# Substitutions in an antibody Fv against a heme-degrading domain protein

The target was a heme-degrading domain-containing protein from Elizabethkingia anophelis, with the sequence: MEIINLEQFNNRIAFEIGTKVIDLAKSRNQYIAIEIIRLNHTVFLYVDDTLSMDKNNWLRRKSNVSKQFGRSSLSVKNSLLNSNTTLYEKYGLNENDYTAKGGSIPIFVKEAGMVALITVSGLQDEEDHNIIIEALENYLK

The starting binder was an antibody Fv: VH: QVQLVESGGGVVQPGRSLRLSCAASGFTFSDYEMHWVRQAPGKGLEWVALIERLKGDKYYSDSVKGRFTISRDNSKNTLYLQLKSLRPDDTAVYYCVGISDPPDRDVKEHWGQGTLVTVSS VL: DIQMTQSPSSLSASIGDRVTITCRASRHVEEELNWYQHKPGRAPKLLIYEASSRAAGVPSRFSGSGSGTDFTFTISSLQPEDFATYYCQQSYGHTRAFGGGTKVDIK

Computed backbone of the complex, before any changes:
């Protein structure tokens, strides 16, 4: 899944989605950091006590990729690997601010476009990506 | 106790085959990406192959691609390397390596003590 | 495969010296660069991952820096147990490659 499409998005929906992701991680004995941002401000942030949040700025660097490309950071990673290149080599995007690792997905609302970014860290990058999708599928049921 | 124990090394003639095994214990084997690394006498370390934990995709160095096959059996906690069409420059100590690299936590990496493969005519 | 050029190939140093080793990748590898210590008769040991993160239990005198193509490993004050061969290893993408190694001898 390269993007999330919702009928609406607001801060309460961000809290509900973020909480669903955390609950799913807990049910699997997994420890994560999660951030949901709107435009340039955070509307949901959780970091498990077992994680060190700021060493590599994974949440920010992943979300910068999904924001830049309008699609999941995992899909950008796969595109770069299939082309045998890097963000810097192809786009001049520096690793201090960007990393093409899975775990960030843009949220779109019809007629409004991209409204938010949801980003997870603390698992392997495909797992960071997939836990968002799985929690969202349960949320929308 | 974490252990990785390689076996199956020995002396073989060029063109022959060997199968290396690595028995793992003391950790959750299925959570680890598994690698083979070798060191020829008097030379540096050379990465040989890896097999992913999730999808089980396999990747090889150019020096062994097409001749070596990595595989794993999670039910037996065992990693394998099938070495075919062996050459004298495949002579090395072969190390089994397990890596668990979750972001924002310490990397866990375990090495075996190695098994010697000697390819000579 | 990505080529890793490690330098110097050997050096002699005294206890207490600052030791610096460099690696250059043949193409951009972001921060996906690791440093290993290898002593004769023992398995290699990971010291630094992601260019600058110390592995668990690794003393603070070991450090790494760099990104992209140029990387540096430093021992701030060499100890008797640090005489070994050191390797960089790139871990970008699906394959790996080690540098040629740097043997650190006592003098």
């Amino acid at each position: 899944m390269e993007i999330i499409n919702l009928e609406q998005f607001n801060n309460r929906i961000a809290f509900e989605i973020g909480t669903k992701v955390i609950d799913l991680a807990k049910s699997r004995n997994q420890y994560i950091a999660i951030e949901i941002i709107r435009l340039n401000h955070t509307v949901f942030l959780y970091v498990d006590d077992t994680l060190s949040m700021d060493k590599n700025n994974w949440l920010r660097r992943k979300s910068n990729v999904s924001k830049q490309f309008g699609r999941s950071s995992l899909s950008v990673k796969n595109s770069l690997l299939n082309s045998n290149t890097t963000l810097y080599e192809k786009y001049g995007l520096n690793e201090n601010d960007y990393t093409a690792k899975g775990g960030s997905i843009p949220i779109f609302v019809k007629e409004a476009g991209m409204v938010a970014l949801i980003t997870v860290s603390g698992l392997q990058d495909e797992e960071d990506h997939n836990i968002i999708i799985e929690a969202l599928e349960n949320y929308l049921k | 106790q974490v252990q990785l124990v390689e076996s199956g090394g020995g002396v073989v003639q060029p063109g022959r085959s060997l199968r290396l095994s690595c028995a793992a214990s003391g950790f959750t084997f299925s959570d680890y990406e598994m690698h083979w690394v070798r060191q020829a006498p008097g030379k540096g370390l050379e990465w040989v192959a890896l097999i992913e934990r999730l999808k089980g995709d396999k990747y090889y160095s150019d020096s062994v691609k097409g001749r070596f096959t990595i595989s794993r059996d999670n039910s037996k906690n065992t990693l394998y390397l099938q070495l075919k069409s062996l050459r004298p420059d495949d002579t090395a100590v072969y190390y089994c390596v397990g890596i668990s690299d979750p972001p924002d936590r310490d990397v866990k990496e375990h090495w075996g003590q190695g098994t010697l493969v000697t390819v000579s005519s | 495969d990505i080529q890793m050029t490690q330098s110097p190939s050997s050096l002699s140093a005294s206890i207490g010296d600052r030791v610096t080793i460099t690696c250059r990748a043949s193409r951009h590898v972001e921060e996906e660069l690791n440093w290993y210590q290898h002593k004769p008769g023992r398995a290699p040991k990971l010291l630094i991952y992601e260019a600058s993160s110390r592995a668990a239990g690794v003393p603070s005198r070991f450090s790494g820096s760099g990104s992209g193509t140029d990387f540096t490993f430093t021992i701030s004050s060499l100890q008797p147990e640090d005489f070994a061969t050191y390797y960089c290893q790139q871990s970008y993408g699906h394959t790996r490659a080690f540098g040629g190694g740097t043997k650190v001898d006592i003098k």

Binder residues carry the prefix H: or L: for the heavy or light chain, and target residues have no prefix. Numbering runs sequentially along each chain and follows no antibody scheme. All structures and outcomes were computed predictions, and none was confirmed by experiment.

The site had two main regions. The heavy chain's CDR-H3 loop lay against L51, W58 and the stretch from S121 to Q124, while H:R53 formed a salt bridge with E127. The light chain met L81, the N84 to T86 loop, Y88, E89 and E95, and paired L:E31 with R61 and L:E32 with K101. Each candidate was compared with the baseline, the best design up to that point.

1. The first candidate changed R to Y at position L:27, in CDR-L1. The arginine had formed a salt bridge with E89 and hydrogen bonds to the side chain and backbone of N84. Computed binding went down sharply, and the starting design remained the baseline. The candidate could not be placed reliably on the target, probably because a neutral, rigid ring could not replace a flexible cation that reached both residues.

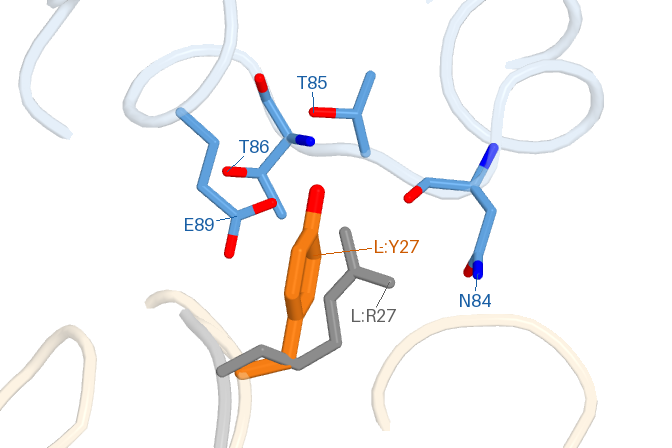
R to Y at position L:27, overlaid on the baseline pose, with the old side chain gray, the new one orange and target residues N84, T85, T86 and E89 blue. Here and below, any dashes link polar atoms that lie close in one sampled model; a bond that most other predictions lack is treated as absent in the text.

2. Two substitutions were made in CDR-H3: D to S at position H:101 and P to G at position H:103. The aspartate had hydrogen-bonded to Q124 through its backbone, and the proline had rested on G122 and L123. Computed binding went up, and both were carried forward. H:S101 only grazed Q124, but H:G103 formed a main-chain hydrogen bond with G122. H:D104 also gained a bond to the G122 backbone, L:E30 bonded to T99, and L:E31 settled against W58. Unlike proline, glycine has a backbone NH and bends freely, which may have improved the fit, although neither substitution was tested alone.

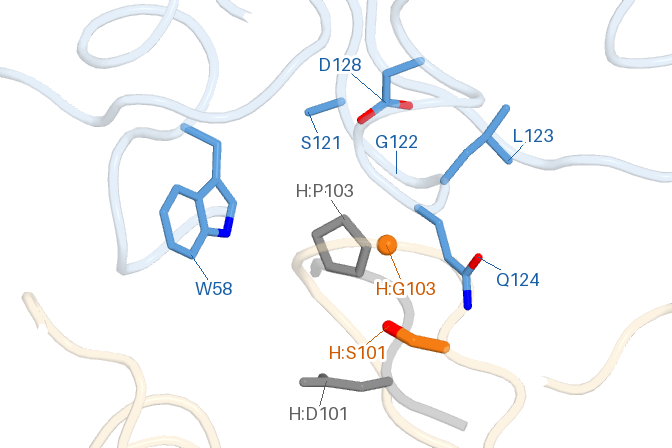
P to G at position H:103 and D to S at position H:101, with target W58 and S121 to Q124.

3. CDR-L1 received R to I at position L:27, H to R at position L:28 and E to Y at position L:30. L:R27 had engaged N84, T85 and E89; L:H28 had lain against Y88 and E89 and bonded to E95; and L:E30 had touched E95 and bonded to T99. Computed binding fell steeply, so the baseline stood. No dependable pose emerged. Losing L:R27 may have been enough, leaving the other two effects unknown.

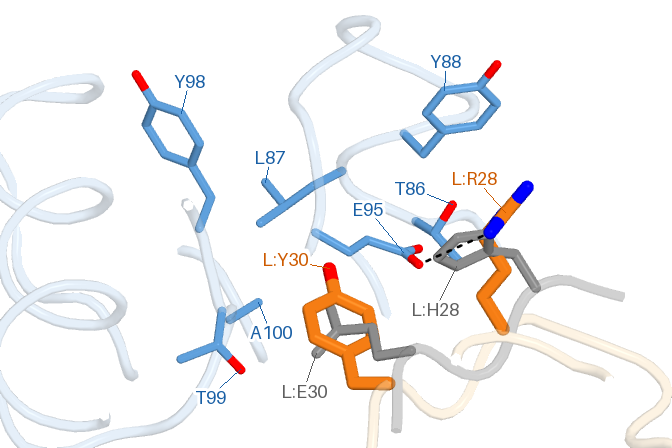
E to Y at position L:30 and H to R at position L:28, near target Y88, E95 and T99.

4. This candidate combined S to H at position H:101, R to Y at position L:27 and G to V at position L:93. The serine had brushed Q124 and the glycine L81, while the arginine had held N84, T85 and E89. Computed binding went down, and none was kept. The Fv adopted a different pose, with H:H101 on M53, L:Y27 on Y31 and L:V93 on T50. These contacts apparently did not make up for the arrangement that L:R27 had supported.

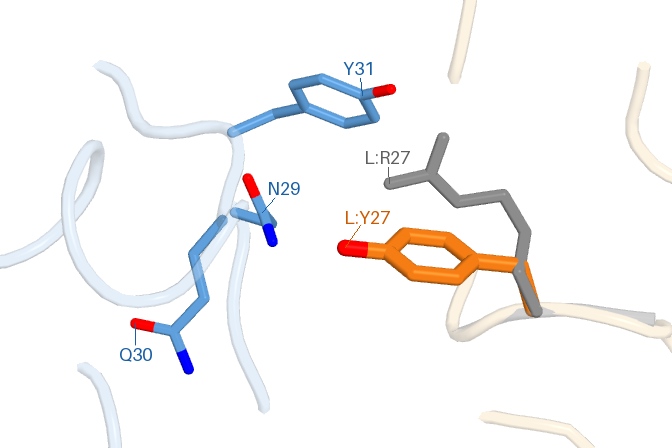
R to Y at position L:27, with the baseline binder overlaid on the candidate's pose beside target N29, Q30 and Y31.

5. The substitutions were P to L at position H:102, E to R at position L:32 and Y to H at position L:92. The proline had shared a main-chain hydrogen bond with L123, the glutamate had paired with K101, and the tyrosine had rested on T86 while bonding to the T85 backbone. A large drop in computed binding left the baseline in place. H:L102 and L:H92 made only glancing contacts, and L:R32 pressed against K101. L:E30 traded E95 and T99 for T86, while L:S53 gained a bond to N56. Turning a salt bridge into a pair of positive charges was a likely cost, though not separable from the others.

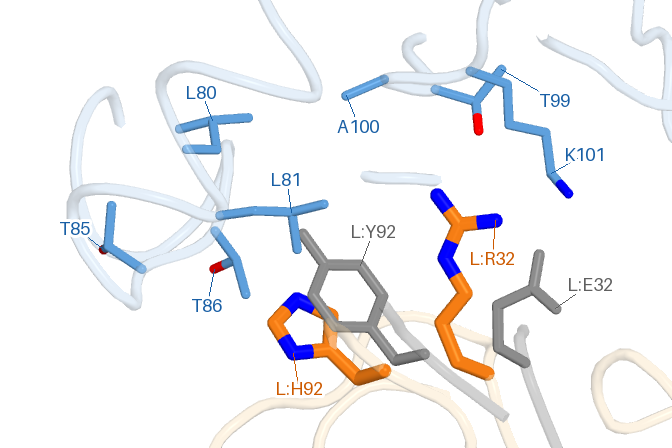
Y to H at position L:92 and E to R at position L:32, with target T85, T86 and K101.

6. D to G at position H:104 was paired with H to F at position L:94. The aspartate had lain against W58, bonding to it and to the G122 backbone, and the histidine had touched L81. Computed binding went far down, and the pair was discarded. The pose was too uncertain to interpret, but glycine may have removed useful contacts and loosened CDR-H3.

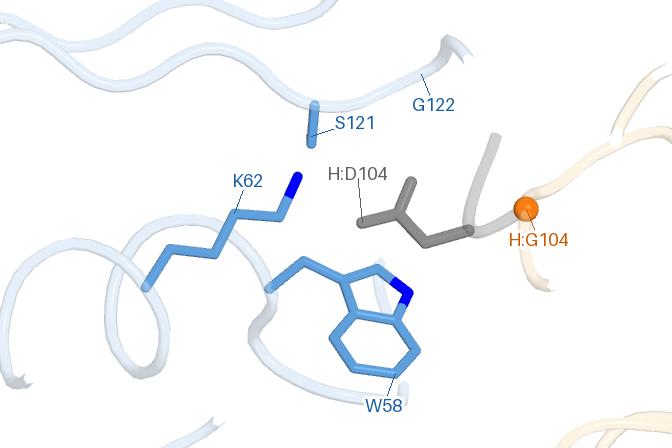
D to G at position H:104, overlaid on the baseline pose with target W58, K62, S121 and G122.

7. A single substitution, P to A at position H:102, replaced the residue whose backbone had bonded to L123. Computed binding stayed about level, and the baseline kept its proline. Alanine only skimmed G122, L123 and Q124, suggesting that neither the ring nor that hydrogen bond was essential.

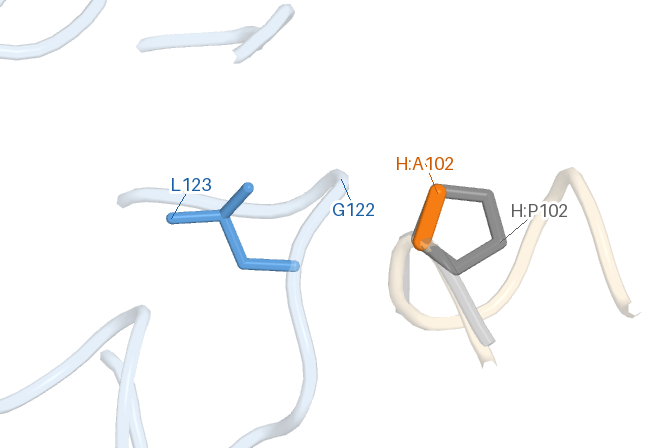
P to A at position H:102, beside target G122 and L123.

8. This candidate carried D to I at position H:104 and Y to V at position L:92. The aspartate had contacted W58 and G122, and the tyrosine T85 and T86. Computed binding went down, leaving the baseline unchanged. H:I104 still leaned on W58, but L:V92 scarcely reached T86, and neither retained its predecessor's hydrogen bonding. L:E30 gained contact with T86 and lost its bond to T99. Nonpolar packing seemed a poor replacement at one or both positions.

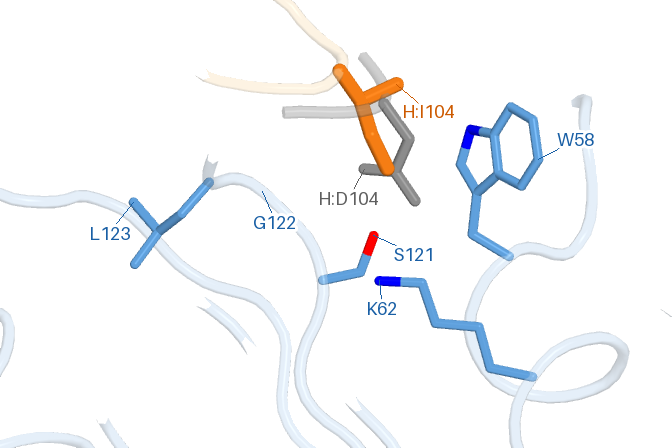
D to I at position H:104, with target W58, K62 and S121 to L123.

9. R to T at position H:53 accompanied H to Q at position L:28 and Y to F at position L:92. The arginine had paired with E127, the histidine had met Y88, E89 and E95, and the tyrosine had engaged T85 and T86. Computed binding dropped sharply, and the candidate was set aside. It had no trustworthy pose. Phenylalanine lacks the hydroxyl that presumably bonded to T85, but any of the three changes could have contributed.

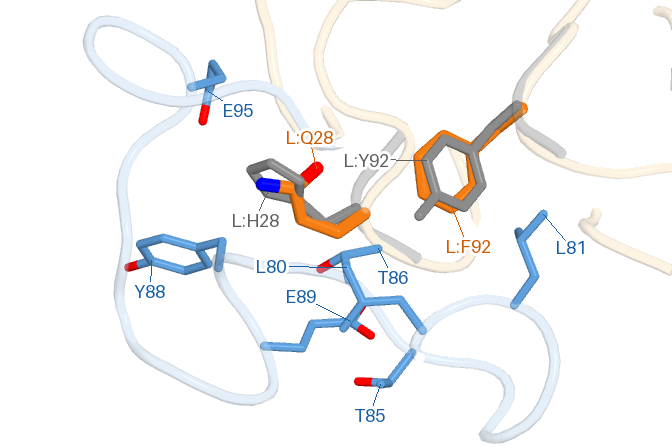
H to Q at position L:28 and Y to F at position L:92, overlaid on the baseline pose near target T85, T86, Y88 and E89.

10. Next came E to I at position H:33, K to D at position H:55 and Y to D at position L:92. Of the old residues, only the tyrosine had made steady contact, at T85 and T86. Computed binding went down by a wide margin, and the baseline held. With no reliable placement, the cause was unclear. Aspartate may have been too short to replace tyrosine, or the heavy-chain changes may have acted indirectly.

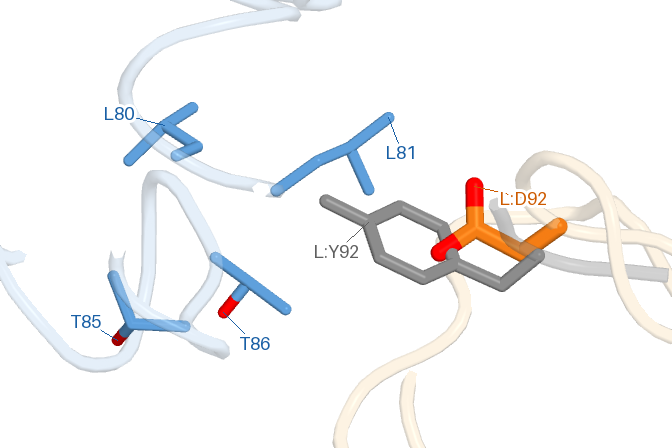
Y to D at position L:92, overlaid on the baseline pose with target L80, L81, T85 and T86.

11. The candidate joined S to L at position H:101, R to L at position H:105 and H to R at position L:28. H:S101 had grazed Q124, and L:H28 had met Y88, E89 and E95. H:R105 had rested on L51, paired with D54 and bonded to S121. Computed binding fell heavily, so nothing was retained. The pose was unresolved, but leucine's inability to supply the polar contacts of H:R105 was one plausible cause.

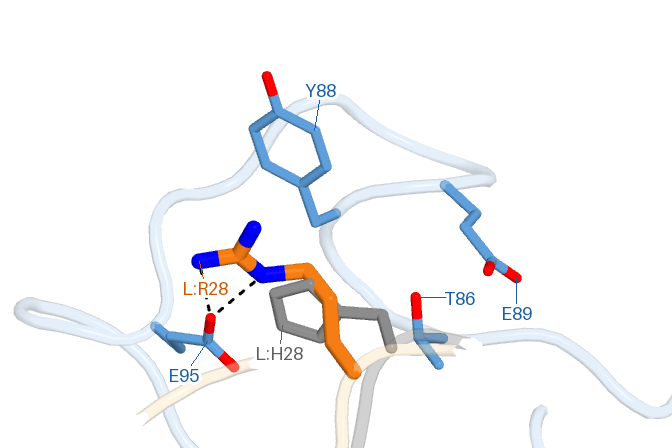
H to R at position L:28, with target T86, Y88, E89 and E95.

12. S to Y at position H:100 replaced a CDR-H3 residue that had made no consistent target contact. Computed binding went up sharply, and this became the baseline. The new ring lay against Q124, which also gained packing from H:R53 and a hydrogen bond with the H:D31 backbone. H:D104 lost its bond to G122 but reached L51. The larger side chain probably filled unused space and helped the heavy chain enclose Q124.

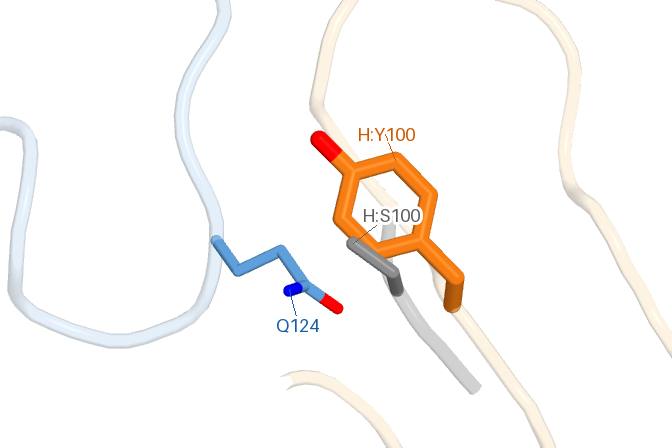
S to Y at position H:100, beside target Q124.

13. The substitutions were R to Y at position H:53, G to F at position H:103 and H to Q at position L:94. In this baseline the arginine had touched Q124 and paired with D125 and E127, the glycine had bonded to the L123 backbone, and the histidine had brushed L81. Computed binding went up, and all three entered the baseline. H:F103 nestled among W58, K62, K101, Q124 and D125, with main-chain bonds to G122 and L123. H:Y53 lay on Q124 and E127, and L:Q94 on L81. H:L54 and H:P102 gained packing, while a few other contacts lapsed and H:D31 approached the like-charged E127. Aromatic packing, including against tryptophan and the lysines' hydrocarbon stems, may have outweighed the lost salt bridges, but no substitution was isolated.

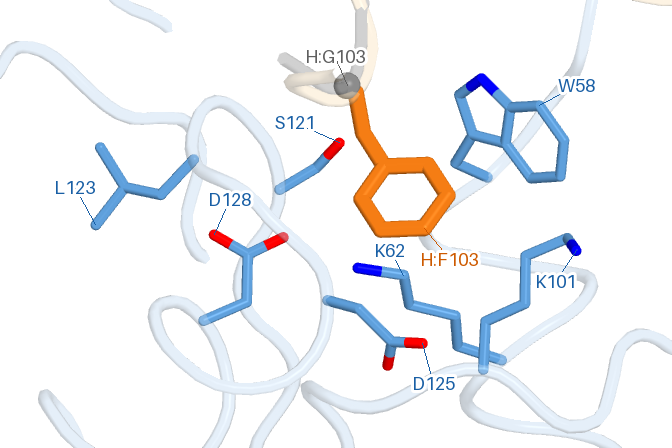
G to F at position H:103, among target W58, K62, K101, L123 and D125.

14. The light chain received R to Y at position L:27, E to Y at position L:32 and E to I at position L:50. L:R27 had held N84 and E89, L:E32 had paired with K101, and L:E50 had rested on W58. Computed binding went down steeply, and the substitutions were dropped. No credible pose remained, plausibly because both salt bridges had been removed.

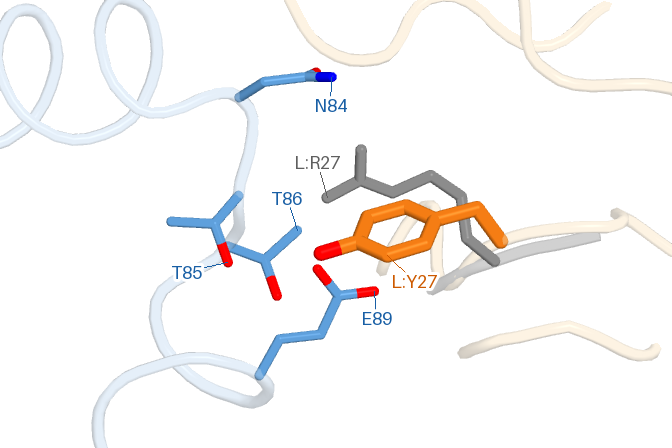
R to Y at position L:27, overlaid on the baseline pose near target N84, T85, T86 and E89.

Candidate 13 was the best design, with a confidently modelled interface and computed binding far above the start. It carried H:Y53, H:Y100, H:S101, H:F103 and L:Q94, giving the sequence: VH: QVQLVESGGGVVQPGRSLRLSCAASGFTFSDYEMHWVRQAPGKGLEWVALIEYLKGDKYYSDSVKGRFTISRDNSKNTLYLQLKSLRPDDTAVYYCVGIYSPFDRDVKEHWGQGTLVTVSS VL: DIQMTQSPSSLSASIGDRVTITCRASRHVEEELNWYQHKPGRAPKLLIYEASSRAAGVPSRFSGSGSGTDFTFTISSLQPEDFATYYCQQSYGQTRAFGGGTKVDIK

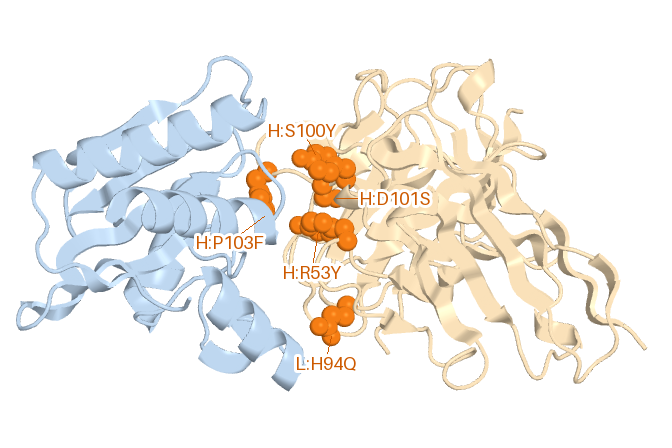
The final complex, with the target pale blue, the binder pale orange and side chains that differ from the start as orange spheres.

The predictions favored aromatic packing from the heavy chain and polar complementarity from the light chain. The clearest gain was tyrosine at H:100, against Q124. Phenylalanine at H:103, with its backbone bonded to G122 and L123, and tyrosine at H:53 were favored as part of a group. The clearest residue to preserve was arginine at L:27, spanning N84 and E89. Combined substitutions gave less direct support for keeping an acid at L:32 opposite K101, histidine at L:28, tyrosine at L:92, and the hydrogen-bonding H:D104 and H:R105, whereas H:102 tolerated alanine. The predictions disfavored candidates that placed a positive charge against K101 or exchanged these polar anchors for nonpolar side chains.